# Designing a helical minibinder against AhpD

How can a small helical protein cover a surface that is partly oily and partly polar? This site on the alkyl hydroperoxide reductase AhpD from Photobacterium mixes aromatic and aliphatic side chains with hydrogen-bonding groups on helices and loops. Covering the first kind frees water, while covering the second has a cost unless the binder replaces the hydrogen bonds that water supplied.

Target sequence: MPITDEACEHSELLNALISRQSLLSTNRMQYIVYAAALATQDKSVLQTIQHLVGDITINQRKDIHHAVVRMAATNAYYMAIHNIDLSSKMTNAMQLAPLKELDVEDVTGYYYACIAACLVNQGYTCLNNHITLLRSCDESDDSINMALRLTASVLTMCQSSFNTVYFLDN

Starting binder: GMTIKELAIEAFDLFYEAMDLYVEIKMLILGSDGSEESEKEIERVFRKLMETVRYREEVLEELQRQSREDRDDN

Predicted starting complex, target first:
């Protein structure tokens, strides 16, 4: 298979997954794949996602931005503190504004954005909690699993794009 | 009563509140000099953590109950 066809193939596989799944609404799928793309911090991945699933509203953008930024900090800090011995007299570890102080547009979509960011960041403690929140919102395990598969597909596309540019192309 | 959205947001915030209490307990244990004062502080924070976790479970149960009823009413 030609090298350039491999990169295109992964984008087409992600598009096929997006197009064939019926467990997640268009809105929820957009929360998931935009959050995954942002968490990769790869501009070309984000541009590809924007092309594949279209533009999102300003309120969706605000929700997704907040989720990804918050997970970047919380995934890092709480995973680190689990694994190191540190002594400090602190009353609030992160001092992040409570979610109730923010004007979240779609809370369930926000949770889907959080689990996508958590998977990319490997923040498994936060990931497990946000899955619990989704279940409490009556989201099925099948829908949650599809969200994780969509996120993994974005990661595959991200890796293939990097490899094509920096390893496979002459 | 709280709405589905308010319950969801509350459960989210309670998780991070509980995580902060857990971190505080861990740091108090690691920094303990073994004194009665140190042990009382650890017990106080642990009790607050348990209260937070219990309340969060109540919020999650009500969230699930309301979410299922909302879906069934359609």
């Amino acid at each position: 298979m030609p090298i350039t066809d491999e990169a295109c193939e992964h984008s087409e596989l992600l598009n096929a997954l997006i197009s064939r799944q019926s467990l997640l609404s268009t809105n929820r799928m957009q929360y998931i794949v935009y959050a995954a793309a942002l968490a990769t911090q790869d501009k070309s991945v984000l541009q590809t996602i924007q092309h594949l699933v279209g533009d999102i509203t300003i309120n969706q953008r605000k929700d997704i931005h907040h989720a990804v930024v918050r997970m970047a900090a919380t995934n890092a800090y709480y995973m680190a503190i689990h694994n190191i011995d540190l002594s400090s007299k602190m009353t609030n570890a992160m001092q992040l504004a409570p979610l109730k102080e923010l004007d979240v547009e779609d809370v369930t979509g926000y949770y889907y954005a959080c689990i996508a960011a958590c998977l990319v960041n490997q923040g498994y403690t936060c990931l497990n909690n946000h899955i619990t929140l989704l279940r409490s919102c009556d989201e099925s395990d099948d829908s949650i699993n599809m969200a994780l598969r969509l996120t993994a597909s974005v990661l595959t596309m991200c890796q293939s794009s990097f490899n094509t540019v920096y390893f496979l192309d002459n | 009563g709280m709405t589905i959205k308010e319950l969801a947001i509350e459960a989210f915030d309670l998780f991070y509140e509980a995580m902060d209490l857990y971190v505080e307990i861990k740091m108090l244990i690691l920094g303990s000099d073994g004194s009665e004062e140190s042990e009382k502080e650890i017990e106080r924070v642990f009790r607050k953590l348990m209260e937070t976790v219990r309340y969060r479970e109540e919020v999650l149960e009500e969230l699930q109950r309301q979410s299922r009823e909302d879906r069934d009413d359609n």

All structures and binding outcomes here are computed predictions, with no measured affinities behind them.

The 74-residue binder makes most of its contacts through helix 1, while helix 2 reaches the target around N129 and S136 to D138. Each variant is made from, and compared with, the baseline, meaning the best design so far. Mutations always refer to the binder.

## 1. F15Y

F15Y is predicted to leave binding about the same. Either ring rests against the target's N129 from helix 1, and the added hydroxyl finds no hydrogen-bond partner on the target, which may explain the indifference. The starting design remains the baseline.

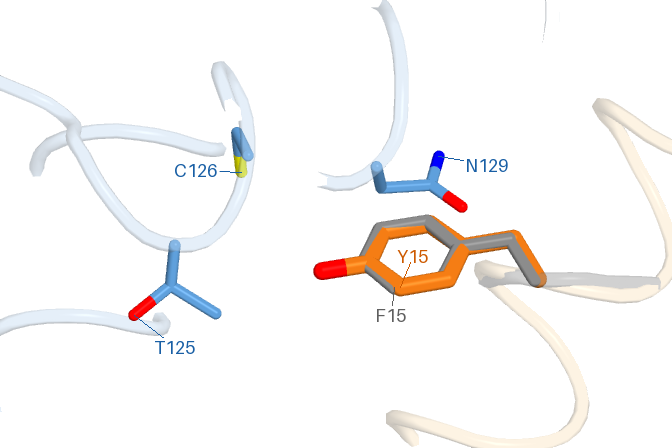
F15Y beside target T125, C126 and N129, with the old side chain in gray, the new one in orange and target residues in blue. These views use one predicted model apiece and draw its polar contacts as dashes; the description keeps to bonds found in a majority of the models.

## 2. D13W

D13W is predicted to impair binding severely and is discarded. In helix 1, D13 touches target P98 and L99 and hydrogen-bonds to the backbone of L99 and K100. Tryptophan keeps only the P98 contact, and binder Y16 loses its bond to target H130. A compact carboxylate probably meets this stretch of backbone in a way that a bulky indole cannot.

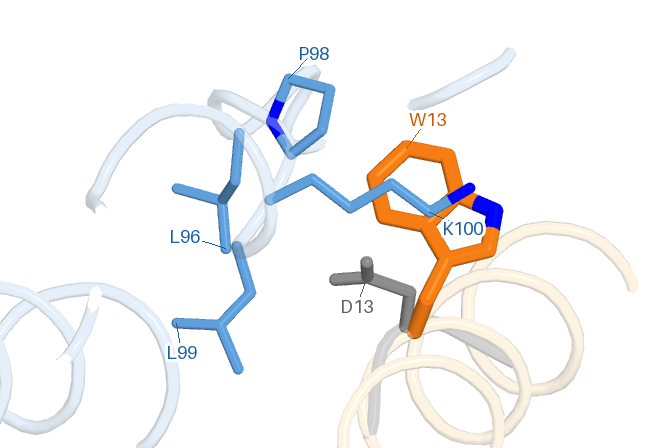
D13W with target L96, P98, L99 and K100.

## 3. I9N and L63T

With I9N and L63T together, the binder is far less likely to bind, by the model. In helix 1, N9 keeps isoleucine's contacts with target L99 and K100 but loses V107. In helix 2, T63 keeps target S136 but loses C137. Both mutations trade hydrophobic surface for polarity, a plausible cause, though their shares cannot be separated. Neither is kept.

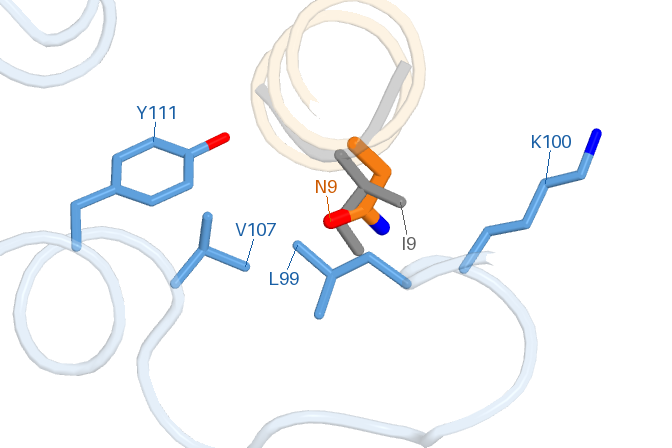
I9N with target L99, K100, V107 and Y111.

## 4. D20N and R56G

Pairing D20N with R56G makes little difference to predicted binding. N20 preserves helix 1's hydrogen bond to target Y78, suggesting that this bond does not need a charge. Glycine removes helix 2's bond to target N129 at no apparent net cost. The baseline stays.

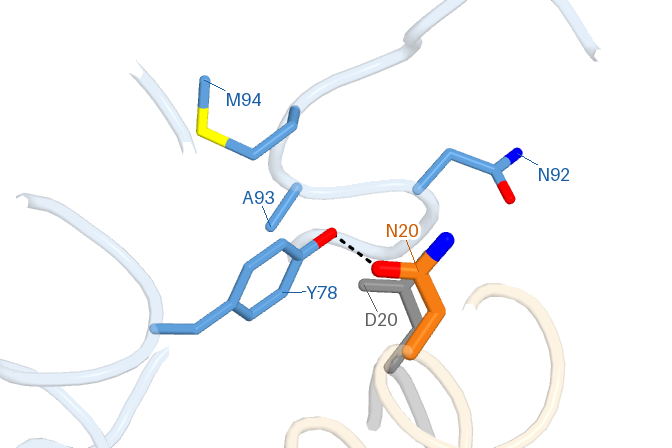
D20N with target Y78, N92, A93 and M94.

## 5. Y22L

Y22L is expected neither to help nor to hurt, and is not adopted. The tyrosine on helix 1 lies against target H82, whereas leucine makes no lasting contact. That ring contact seems to contribute little.

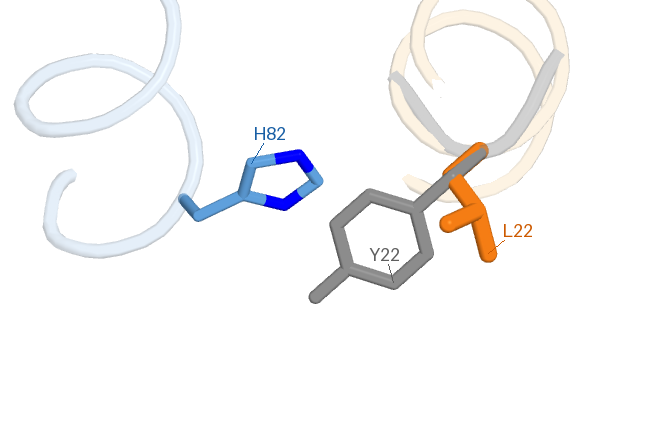
Y22L beside target H82.

## 6. A8Q

A8Q is predicted to boost binding and becomes the new baseline. Near the start of helix 1, alanine contacts only target Y111, including a hydrogen bond from the binder's backbone. Glutamine retains these interactions, reaches target V107 and C137, and hydrogen-bonds to T108. It appears to fill unused space while giving a polar neighbor a partner. Farther along, binder Y22 now hydrogen-bonds to target H82.

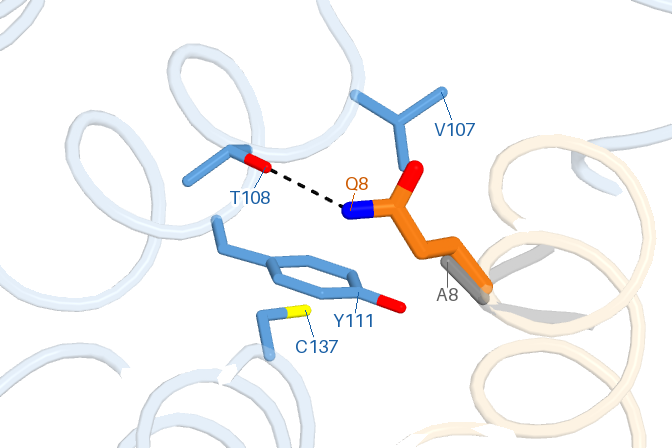
A8Q with target V107, T108, Y111 and C137.

## 7. K26I

K26I is expected to reduce affinity, so lysine stays. From helix 1, K26 hydrogen-bonds to the backbone of target I81, H82 and I84, where a helix gives way to a loop. Helix ends expose carbonyl oxygens, which suit a positively charged amino group. Isoleucine cannot donate such bonds and loses touch with the target.

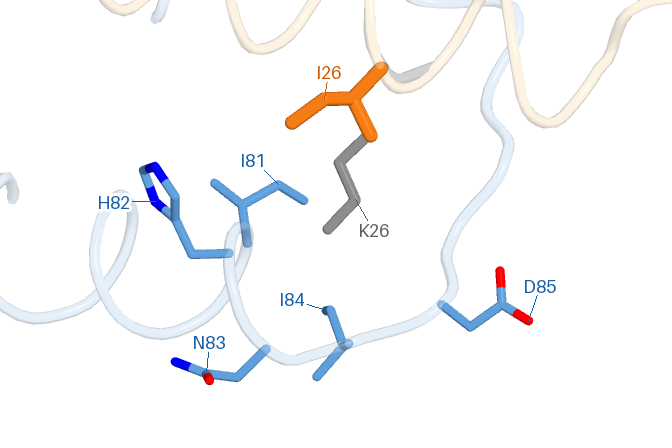
K26I with target I81, H82, N83, I84 and D85.

## 8. L60V and L63K

L60V with L63K is predicted to diminish binding. In helix 2, V60 settles against target S136, which leucine only grazed. K63 gives up leucine's packing against target S136 and C137 for a bond to the S136 backbone and a salt bridge with D138. Exposed polar bonds compete with water and may not repay the lost packing, although either mutation could be responsible. Both are dropped.

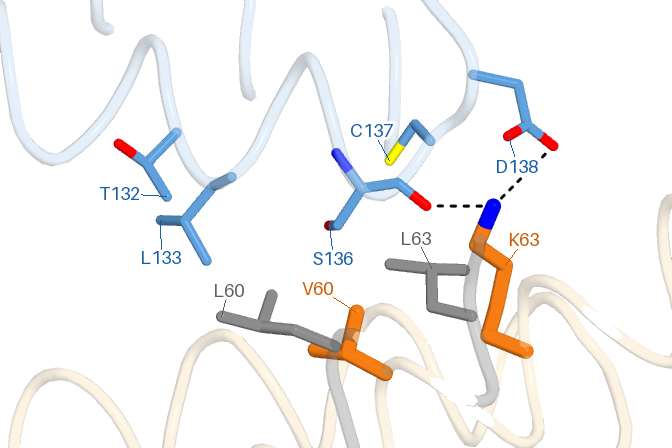
L63K and L60V with target T132, L133, S136, C137 and D138.

## 9. D20R and R71L

D20R plus R71L is expected to hurt, and the baseline is unchanged. In helix 1, R20 leaves target Y78 and A93 for N92, forfeiting the Y78 hydrogen bond that asparagine preserved. In helix 2, L71 touches target D138 but cannot form arginine's salt bridge. Either lost polar interaction could account for the result.

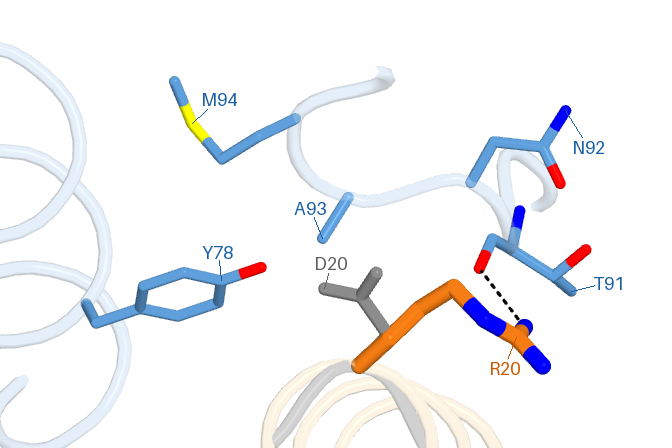
D20R with target Y78, T91, N92, A93 and M94.

## 10. E24V and Q64N

E24V and Q64N leave expected affinity essentially unchanged. Valine weakens helix 1's contact with target T91. In helix 2, N64 keeps glutamine's interactions with target S136 and adds side-chain bonds to the backbone of R135 and S136. The extra bonds bring no net predicted gain, and the pair is set aside.

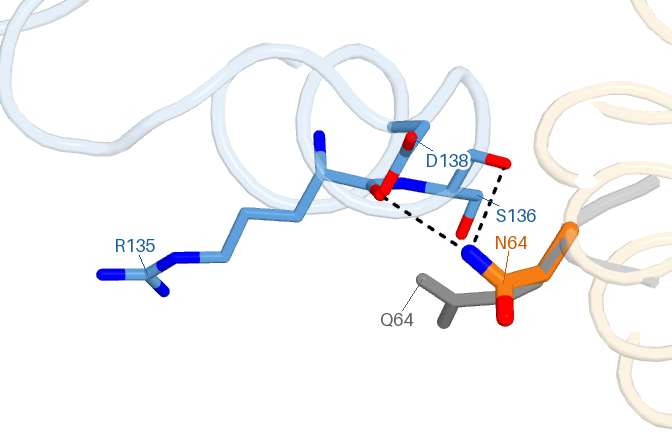
Q64N with target R135, S136 and D138.

## 11. F12S and L30Y

F12S with L30Y is predicted to improve binding, and both join Q8 in the baseline. In helix 1, F12 sits among target R70, L99, Y110, Y111 and H130, whereas serine simply hydrogen-bonds to Y111. Farther along, Y30 extends leucine's contacts with the target loop at D85 and L86 to include S87. Binder Y16 loses its bond to target H130.

The contacts do not readily explain a gain despite so much lost packing. Serine may relieve crowding, or tyrosine may cover the loop better, but neither mutation is tested alone.

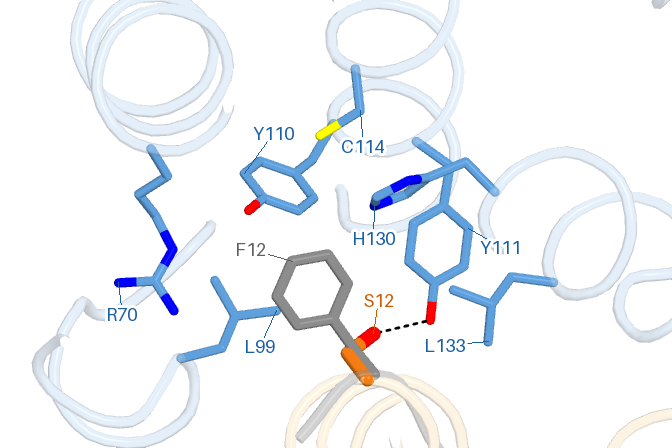
F12S with target R70, L99, Y110, Y111, C114, H130 and L133.

## 12. Q8M and Y16F

Combining Q8M and Y16F is predicted to impair binding, so neither is retained. On helix 1, M8 touches the same target residues as glutamine but loses the T108 hydrogen bond. F16 stays against target T74 and Y78 and adds M71 and C126, while binder S12 loses its bond to target Y111. The lost polar pairing may outweigh the added hydrophobic contact.

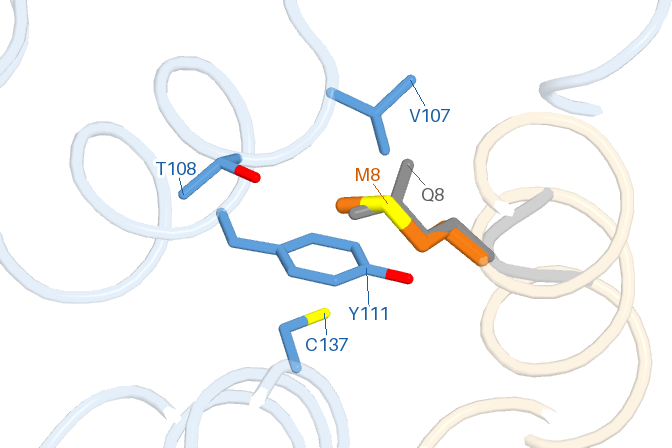
Q8M with target V107, T108, Y111 and C137.

## 13. Y30F and R56L

By the model, the variant carrying Y30F and R56L is about as likely to bind as the baseline, which stays. F30 covers target D85, L86 and S87 just as tyrosine does, suggesting that the hydroxyl is dispensable. L56 loses the bond to target N129, again without an evident penalty. The bonds from binder S12 to target Y111 and binder Y22 to target H82 also vanish, so neither looks essential.

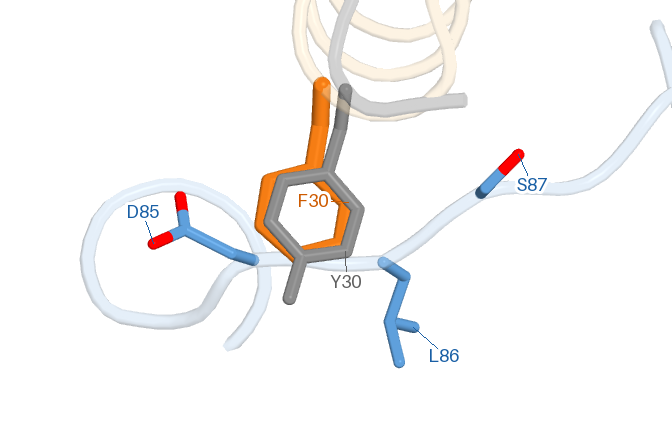
Y30F with target D85, L86 and S87.

## 14. L60E

L60E is expected to reduce affinity and is rejected. Leucine in helix 2 only brushes target T132, L133 and S136. Glutamate lies against S136 without gaining a hydrogen bond or salt bridge, and binder R56 loses its bond to target N129. An unpaired charge at the interface may be the cost, though these slight contacts leave the cause uncertain.

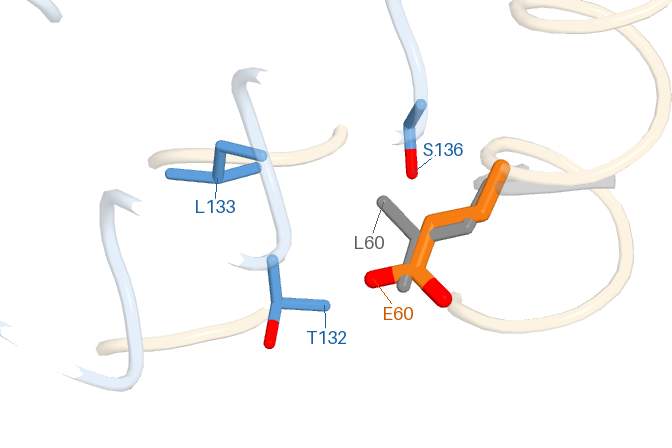
L60E with target T132, L133 and S136.

## 15. V23E

V23E is predicted to diminish binding, so valine remains. V23 on helix 1 nestles against target Y78 and I81, while glutamate keeps only I81. Binder I9 and D13 also lose interactions with target V107 and K100, respectively. A carboxylate is probably a poor match for this hydrophobic patch.

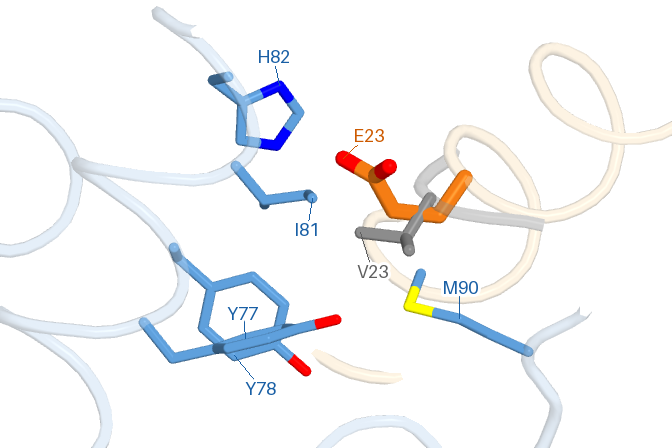
V23E with target Y77, Y78, I81, H82 and M90.

## 16. E24D and L63Y

The E24D and L63Y variant is less likely to bind, by the model, and is not carried forward. D24 gains a hydrogen bond to the backbone of target N92. In helix 2, however, Y63 only skims target S136 and C137, and binder Q8 loses its hold on target Y111. The ring may fit less well than leucine, though the pairing prevents a firm assignment.

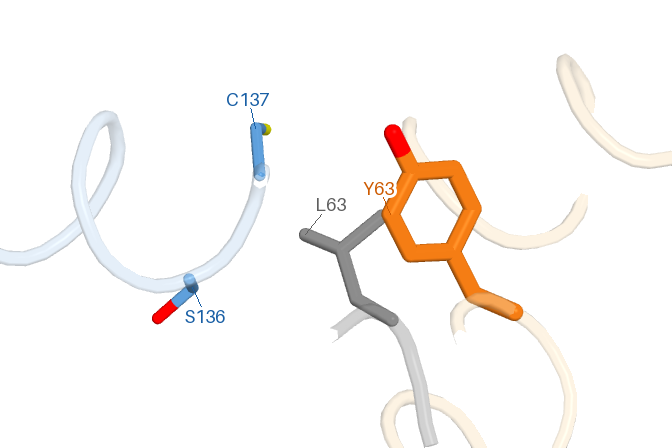
L63Y with target S136 and C137.

## 17. S12K and R71M

S12K with R71M is expected to hurt badly, and the baseline stands. K12 reaches among target L99, Y111, H130 and L133, exchanging serine's Y111 hydrogen bond for one to H130. The methionine in helix 2 touches target D138 without a salt bridge. Placing a charge in a largely hydrophobic pocket is plausibly costly, and the lost salt bridge may add to that cost.

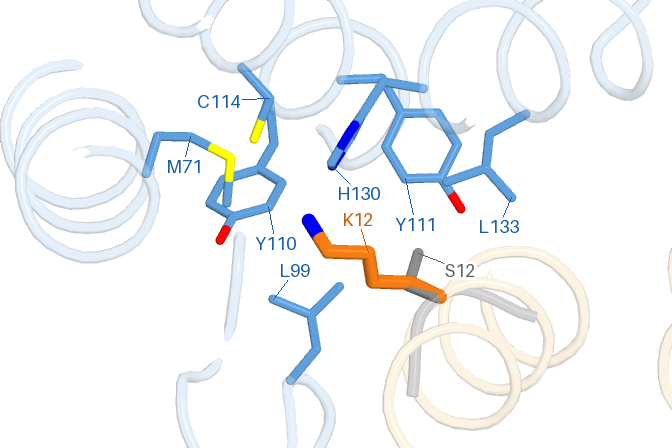
S12K with target M71, L99, Y110, Y111, C114, H130 and L133.

## 18. K26Y and G31M

K26Y together with G31M is predicted to impair binding, and both are discarded. At the end of helix 1, M31 rests against target S87, which glycine hardly reached. Y26, like isoleucine earlier, loses the bonds to the backbone of target I81, H82 and I84. Since K26I alone is unfavorable, losing lysine is the likelier cause.

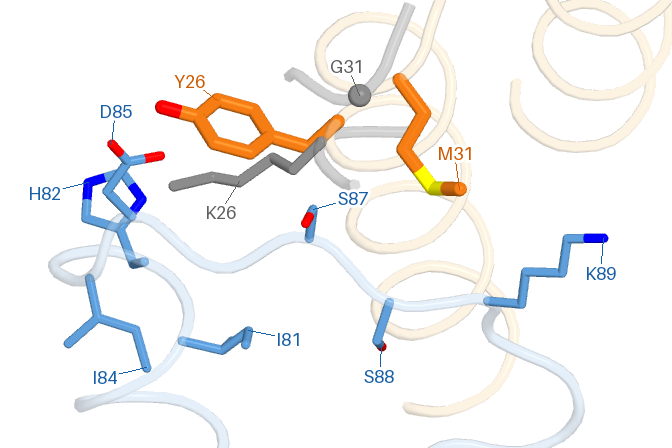
K26Y and G31M with target I81, H82, I84, D85, S87, S88 and K89.

## The final design

The best design is variant 11, carrying A8Q, F12S and L30Y. It is predicted to bind far better than the starting design, and its interface is modelled with confidence.

Final binder: GMTIKELQIEASDLFYEAMDLYVEIKMLIYGSDGSEESEKEIERVFRKLMETVRYREEVLEELQRQSREDRDDN

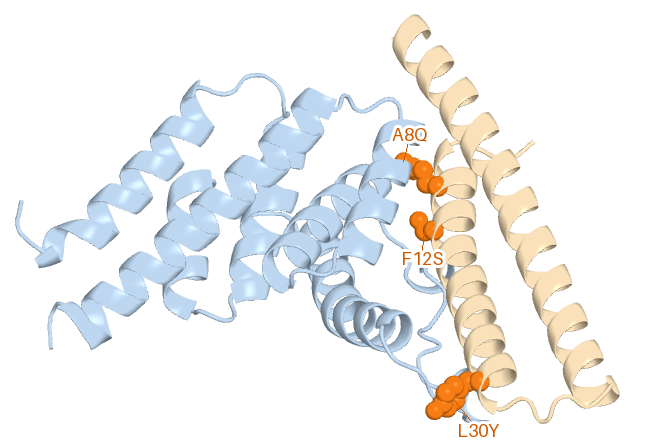
The whole final complex, with the target in pale blue, the binder in pale orange and side chains that differ from the start as orange spheres.

## What this target wants from a binder

The predictions favor a long helix with well-matched polar groups set among hydrophobic contacts. The clearest evidence comes from single mutations. Binder position 8 favors glutamine, which reaches target T108 while lying against V107, Y111 and C137. D13 suits the target backbone at L99 and K100, and K26 suits the backbone around I81 to I84. Position 23 favors a small hydrophobic side chain against target Y78 and I81.

Paired mutations give more tentative guidance. They favor serine at binder position 12 combined with an aromatic ring at 30, over the target's D85 to S87 loop. They also support keeping I9 against target L99 and V107, L63 against target S136 and C137, aspartate or asparagine at 20 for target Y78, and R71 opposite target D138. Binder Y16 and M27 contribute further packing, though neither is tested alone. Positions 15, 22, 56 and 64 appear tolerant of the substitutions tried.

The predictions argue against tryptophan at binder position 13, losing the lysine at 26, negative charge at 23 or 60, and probably lysine at 12. Extra contacts alone are a poor guide here, since several variants gain them with no improvement in predicted binding.